# Replacements in a nanobody against a LysR-family regulator

A histidine in a loop marked the site on this target, a LysR-family helix-turn-helix regulatory protein from Negativicutes. Nearby helices supplied an arginine, a tyrosine and two glutamates, and a strand offered backbone for hydrogen bonding. The binder was a 117-residue nanobody.

Target sequence: MLRRIKYFQAVVRCHSFTEAAAECFVSQSAISQQVRSLEKELGVSLLSRENRHFSLTPAGEYFYTQSLSLTQGLENICKETSKMGLSHA

Starting nanobody: QVQLVESGGGLVQAGGSLRLSCAASGIKHFLLFMAWYRQDPGKQRALVARISYEGTAKYDDSVKGRFTISRDNAKNTVHLQMNSLKPEDTAVYYCNAYEPVEGRDYWGQGTQVTVSS

Backbone model:
């Protein structure tokens, strides 16, 4: 779940599957598949893929804007927890 | 009705500083990118700086180290701090915003920046 959410956020941030894939060090097909898998799990499309480009659905806007601080917060917790291991090693 | 209103332009001597501001109103969907473009006489608009909703900024090489873009998502404002201004920075500066739900670009009316030698 978390990895797929971060891939979706990268696609939105870059406004490009290709650039998001480069940023995440994966293939364009892999990041596209992971975003579709996230949409399937949520039961709703986050992106509208019309013609040769995409936009955000209302669900996509909600999910992106509401998930940013949560994923950043979780990453910070992981970093701080790891620092405790170095201090107690 | 989305409106972008620029302010902060004017006349300044070379080596001086200006701070451009742009406020977006009538926003229905979040603004993924906010940006500043400039247009030299007889040329097309060129990107000066862009900042994403998450705060990631990109700059044209000619302004790196001299200009700083920032945004406030709560106020839907974007700023361009322009330091060490040069006569070649003289242009009309346009605020731009892109929202990704309807795929719309919005433009301000432009603000004149003039740098005298």

All structures and binding effects here were model predictions, and experiments might show otherwise. Numbering ran sequentially along each chain, with no antibody scheme, and residues belong to the binder unless marked as the target's.

Initially, CDR1 reached target E61 through H29 and F30, and target H15 through L32 and F33. In CDR2, Y53 lay against the helix bearing target Y64, and E54 paired with target R13. In CDR3, Y98 met target H15, P100 met target L56, and V101 touched target E61. Each round modified the reference, meaning the best design so far.

## Round 1: H29G and Y98L

For the H29G, Y98L variant, predicted affinity fell far below the reference. H29 had hydrogen-bonded to target E61, and Y98 to target H15. Neither glycine nor leucine has a side chain able to make such bonds, which may explain why the model could not place this binder reliably.

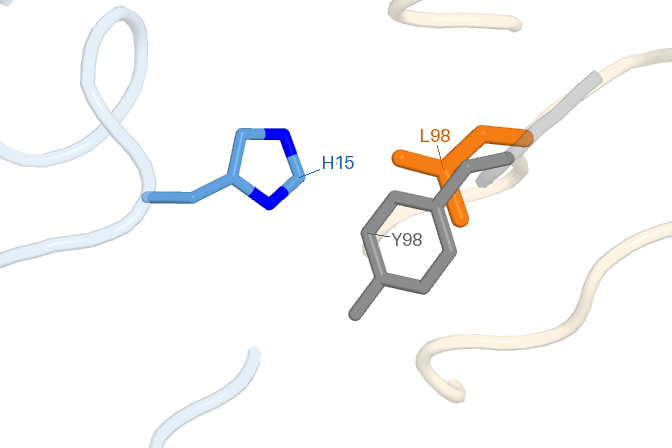
Y98L beside target H15, with the old side chain in gray, the new in orange and the target in blue. The close-ups each come from a single predicted structure, whose polar contacts are dashed; the text goes by what most predictions agree on, which may be fewer bonds.

## Round 2: F30P, P100A and R104E

With F30P, P100A and R104E, the prediction was a steep decline from the reference. No dependable binding mode emerged. F30 had touched target L56, E61, Y64 and T65, and its backbone had hydrogen-bonded to that glutamate. Proline lacks an amide hydrogen and constrains the loop, making it a plausible culprit. P100 had adjoined target L56, while R104 had no lasting partner.

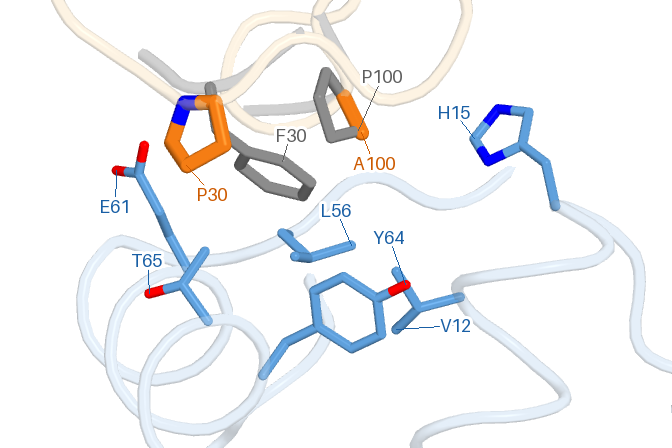
F30P and P100A, overlaid on the earlier pose, with target L56, E61, Y64 and T65.

## Round 3: F33L and Y98L

Given F33L and Y98L, the variant was expected to fall well short of the reference in binding. Both original rings had rested against target H15, and without them the complex became uncertain. Leucine keeps the hydrophobicity but probably cannot replace a flat face against an imidazole.

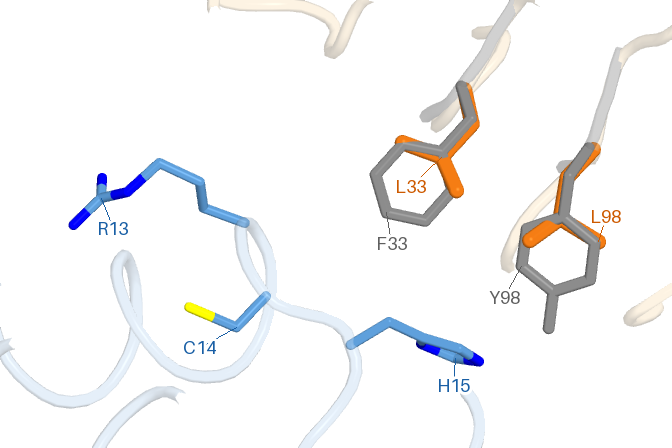
F33L and Y98L, overlaid on the earlier pose, near target R13, C14 and H15.

## Round 4: F30I and Y98W

With F30I and Y98W, predicted binding improved. I30 kept the backbone bond to target E61 and the contacts with target Y64 and T65, but let go of target L56. W98 lay against target H15 without tyrosine's hydrogen bond, and L32 lost touch with that histidine. These losses did not explain the gain, though a better shape fit might. Both replacements entered the reference.

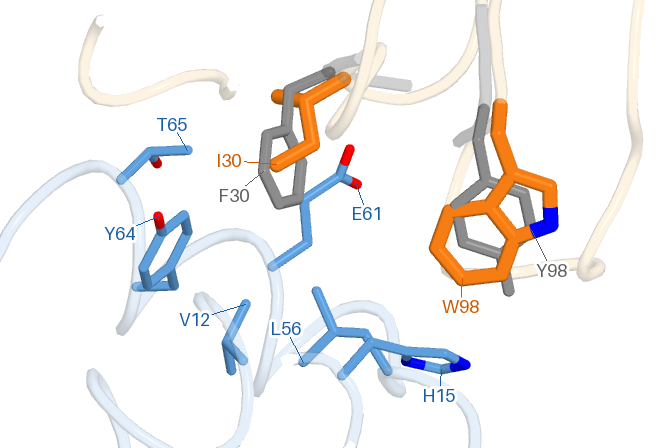
F30I and Y98W with target H15, L56, E61, Y64 and T65.

## Round 5: F33Y and E54K

The F33Y, E54K variant's computed affinity sank far below the reference, and its placement was unreliable. E54 had formed a salt bridge with target R13, hydrogen-bonded to target Y64 and touched target L68. Lysine would bring a positive charge up to the arginine, likely a harsher change than adding a hydroxyl to F33 beside target H15.

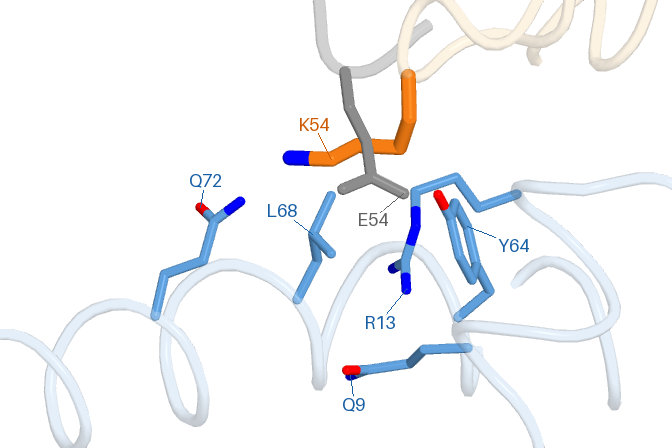
E54K among target R13, Y64 and L68.

## Round 6: L32F, F33Y and P100I

The binder with L32F, F33Y and P100I was predicted to bind much less avidly than the reference. L32 had sat against target V12 and Y64, F33 against target H15, and P100 against target L56. All three side chains grew, so crowding may have been why no convincing complex appeared.

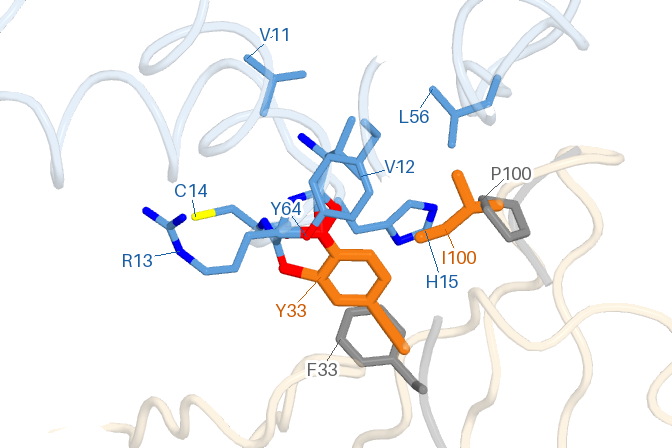
F33Y and P100I near target V12, H15 and L56.

## Round 7: S52N, W98Y and P100A

For the S52N, W98Y, P100A variant, predicted affinity rose above the reference. N52 grazed target R13, where serine had made no lasting contact. Y98 restored the hydrogen bond to target H15. A100 retained proline's contact and backbone-to-backbone bond with target L56, suggesting that the ring was dispensable. No replacement could be credited alone, and all three were carried forward.

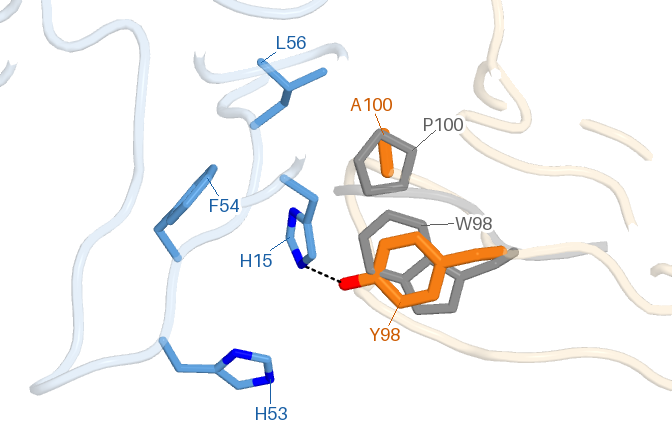
P100A and W98Y with target H15 and L56.

## Round 8: I30F and A100L

For I30F with A100L, the model indicated a large decline from the reference. F30 regained target L56, while L100 kept its backbone bond and spread onto target H15 and S55. However, F33 left target H15, Y98 lost its hydrogen bond there, and E54 lost its packing against target Y64. Since F30 had been accommodated initially, the leucine may have displaced its neighbors.

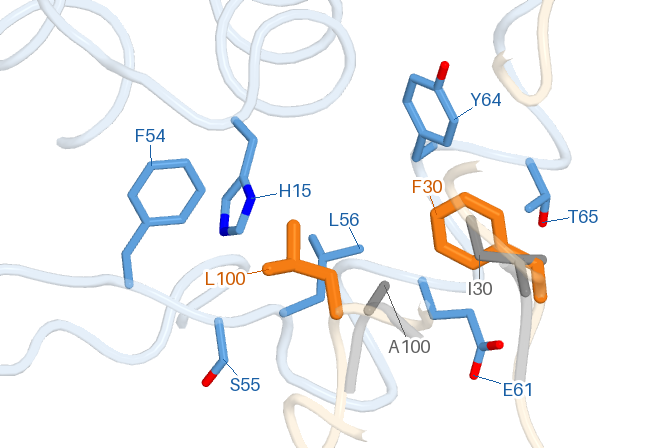
I30F and A100L with target H15, S55, L56, E61 and Y64.

## Round 9: F33W and V101F

Given F33W and V101F, expected binding fell far short of the reference. W33 only brushed target H15, against which phenylalanine had rested. F101 exchanged valine's contact with target E61 for target P58, and A100 no longer nestled against target L56. The larger rings apparently fitted the site less closely.

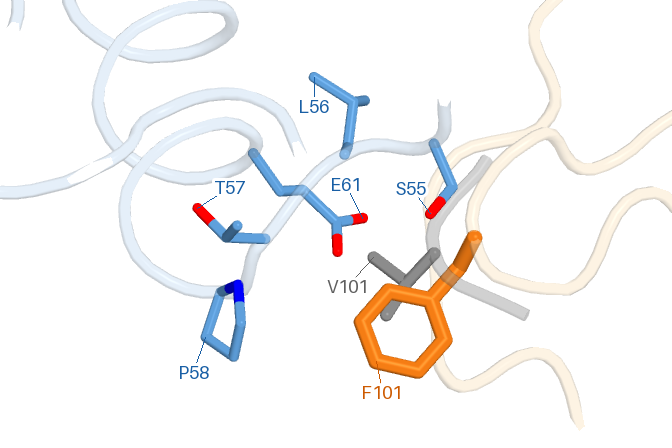
V101F near target L56, P58 and E61.

## Round 10: E54N and Y98T

With E54N and Y98T, predicted binding suffered badly, and the model settled on no trustworthy arrangement. Asparagine is shorter than glutamate and uncharged, so it could not keep the salt bridge to target R13. Threonine has a hydroxyl, but lacks the reach and ring that Y98 had brought to target H15. Either loss could have mattered.

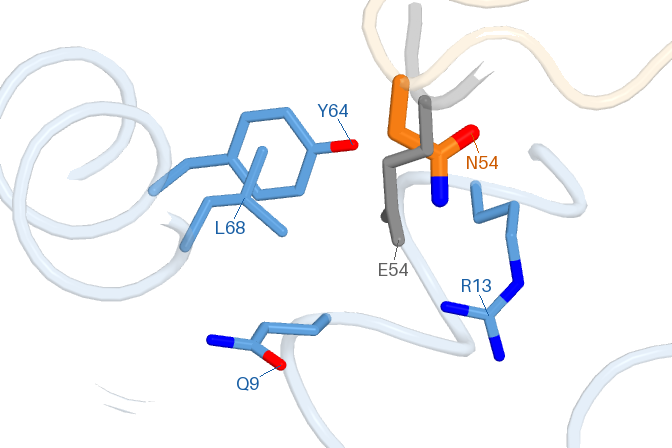
E54N among target R13, Y64 and L68.

## Round 11: I30W, L32I and A100P

The I30W, L32I, A100P variant's modelled affinity dropped far beneath the reference, with no reliable docking. L32I reshaped a side chain touching target V12, and A100P restored a residue previously accommodated beside target L56. The likelier trouble was tryptophan's bulk where I30 had fitted against target E61, Y64 and T65.

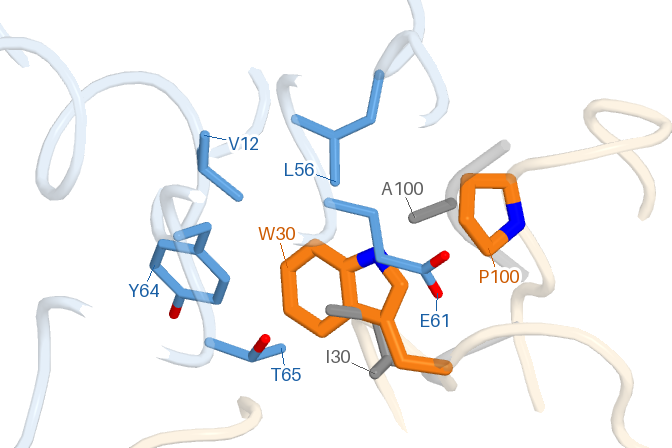
I30W and A100P, overlaid on the earlier pose, with target L56, E61, Y64 and T65.

## Round 12: I30W and L32Y

The binder with I30W and L32Y was expected to bind far less avidly than the reference. Its position on the target was again unresolved. Large rings replaced the aliphatic side chains facing target Y64 and V12, respectively, and may have overfilled the space between CDR1 and the helices.

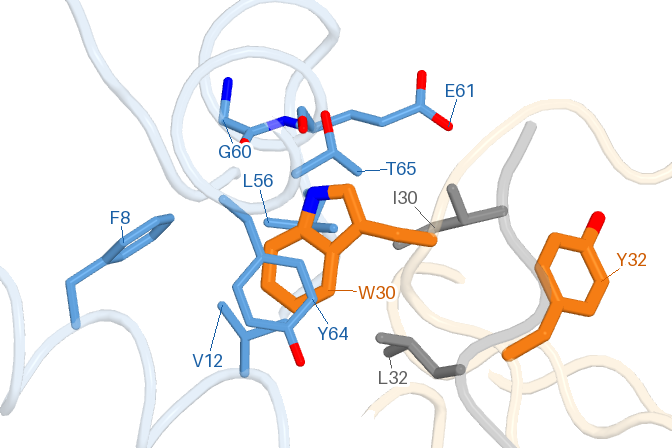
I30W and L32Y, overlaid on the earlier pose, near target V12, E61 and Y64.

## Round 13: Y53F and V101F

For the Y53F, V101F variant, computed affinity fell sharply against the reference. F53 preserved tyrosine's contacts with target Y64, T65 and L68. F101 abandoned target E61 for target T57 and P58. That shift echoed round 9 and cast suspicion on position 101, although a cost from the missing hydroxyl could not be excluded.

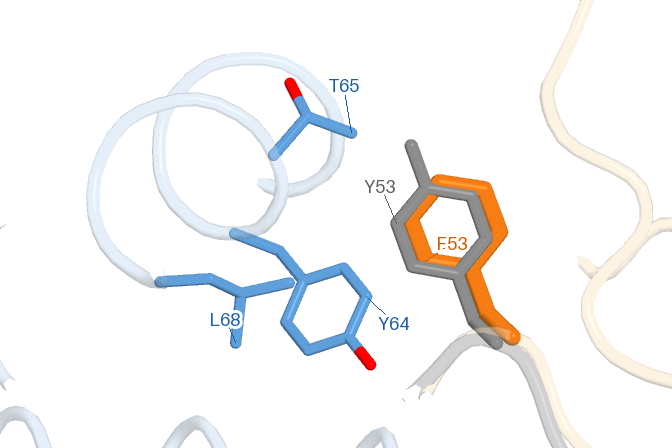
Y53F against target Y64, T65 and L68.

## Round 14: E54L and V101H

E54L with V101H brought a large predicted decline from the reference, and no credible bound structure. Leucine could supply neither the salt bridge to target R13 nor the hydrogen bond to target Y64. Histidine also put a polar ring where the compact V101 had touched target E61, so the cause remained ambiguous.

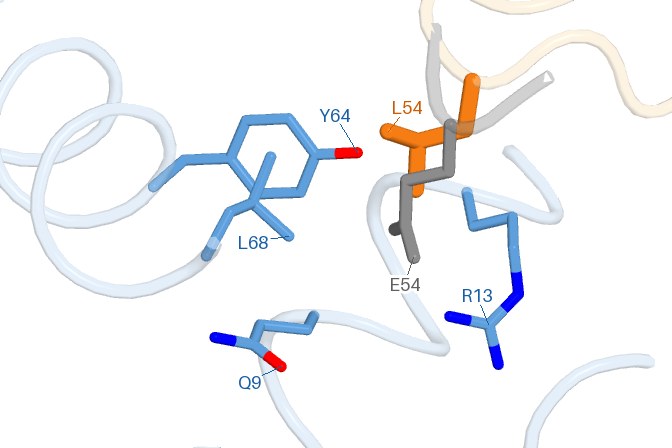
E54L beside target R13, Y64 and L68.

## Round 15: F33Y and Y98W

Given F33Y and Y98W, the variant was expected to roughly equal the reference in binding. Y33 maintained contact with target H15. W98 gave up the hydrogen bond to that histidine but stayed against it and reached target S55, while binder K58 gained a salt bridge with target E19. Gains and losses may have balanced, and the reference was unchanged.

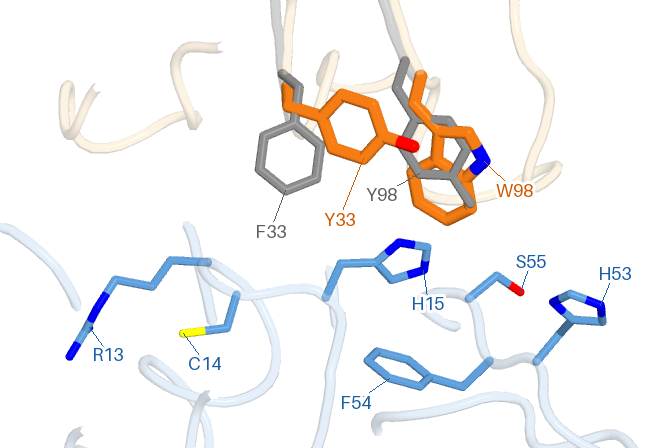
Y98W and F33Y around target H15 and S55.

## Round 16: I30N, N52R and E54L

With I30N, N52R and E54L, modelled binding suffered severely and no clear pose emerged. N30 made the hydrophobic contact with target Y64 and T65 a polar one. R52 added positive charge where asparagine had grazed target R13, just as L54 removed that arginine's acidic partner, probably an unfavorable combination.

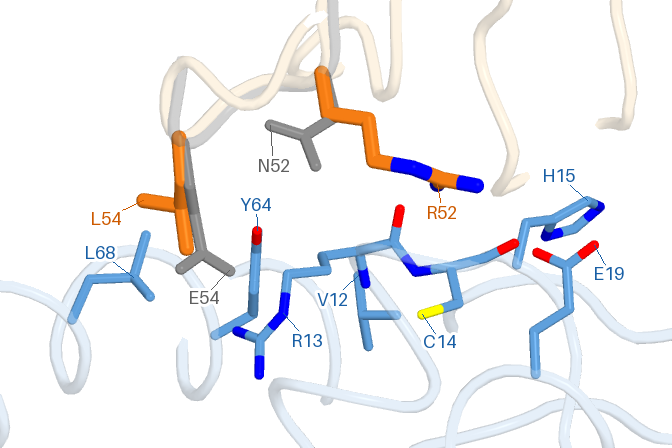
E54L and N52R, overlaid on the earlier pose, near target R13, Y64 and L68.

## Round 17: N52D, E54W and V101P

The N52D, E54W, V101P variant's predicted affinity sank well below the reference, and the complex was poorly defined. Aspartate offered a negative charge near target R13, but evidently did not compensate for the other changes. Tryptophan removed E54's salt bridge, and proline may have distorted CDR3 beside target E61.

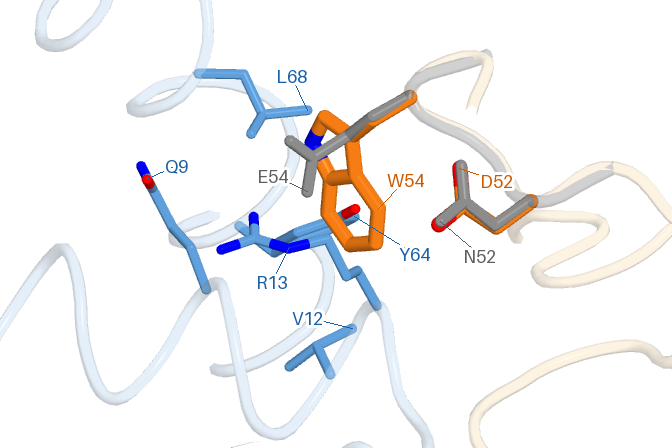
E54W and N52D, overlaid on the earlier pose, near target R13, Y64 and L68.

## Round 18: I30M, F33Y and R104K

The binder with I30M, F33Y and R104K was predicted to bind less avidly than the reference. M30 reproduced isoleucine's contacts with target E61, Y64 and T65, and neither residue at 104 engaged the target steadily. Y33 lost its hold on target H15, a possible cause, though it had kept that contact alongside W98 in round 15.

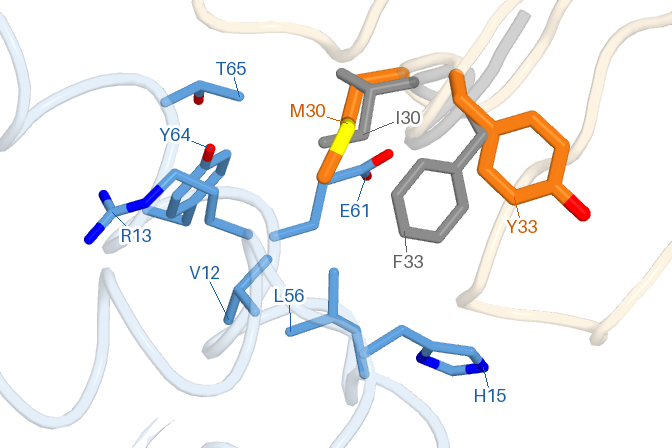
I30M and F33Y with target H15, E61, Y64 and T65.

## Round 19: L32I and Y98W

For the L32I, Y98W variant, predicted affinity rose above the reference. I32 kept target V12 and added target R13, while W98 stayed against target H15 without the hydrogen bond. F33 gained target C14, and N52 settled against target R13 and hydrogen-bonded to its backbone, although Y53 lost target T65. A closer fit along this stretch probably outweighed the losses, and both replacements were kept.

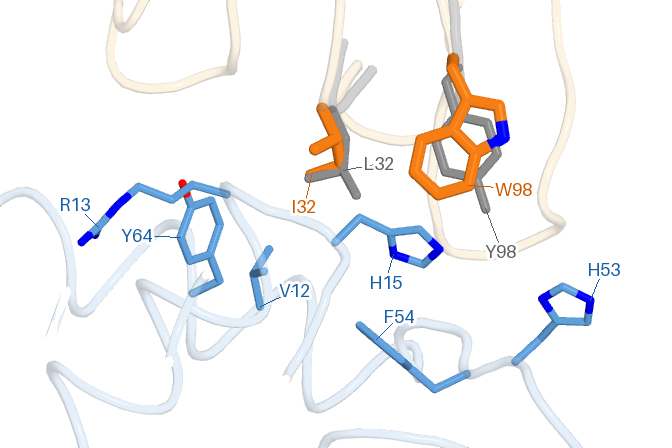
L32I and Y98W with target V12, R13 and H15.

## The resulting design

The round 19 variant was the best overall, carrying F30I, L32I, S52N, Y98W and P100A. It was predicted to bind far better than the starting nanobody, through a confidently modelled interface.

Final nanobody: QVQLVESGGGLVQAGGSLRLSCAASGIKHILIFMAWYRQDPGKQRALVARINYEGTAKYDDSVKGRFTISRDNAKNTVHLQMNSLKPEDTAVYYCNAWEAVEGRDYWGQGTQVTVSS

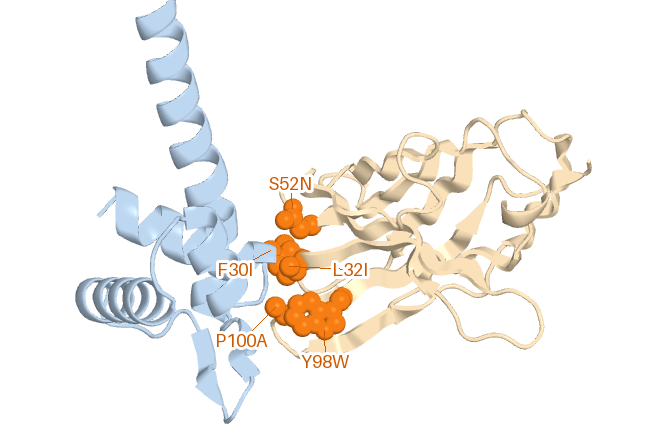
The whole final complex, with the target pale blue, the binder pale orange and side chains differing from the start as orange spheres.

## What the target wanted

The predictions favored aromatic rings around target H15: phenylalanine at 33, and tryptophan or tyrosine at 98. They also favored glutamate at 54, bridging target R13 and Y64, with N52 bonding to the arginine's backbone. Every variant lacking E54, or a ring at 98, lost its reliable pose, although each carried other replacements too.

Elsewhere, the model preferred compact hydrophobic side chains: isoleucine at 30 against the target Y64 helix, isoleucine at 32 against target V12 and R13, and alanine at 100 and valine at 101 by target L56. Backbone hydrogen bonds from 30 to target E61 and from 100 to target L56 persisted throughout the improvements. H29 at target E61, Y53 against target Y64 and L68, and K58 paired with target E19 completed the interface.

The predictions argued against positive charge facing target R13, proline or tryptophan at 30, rings at 32 or 101, and long side chains at 100. Because replacements always came in groups, these preferences remained inferences.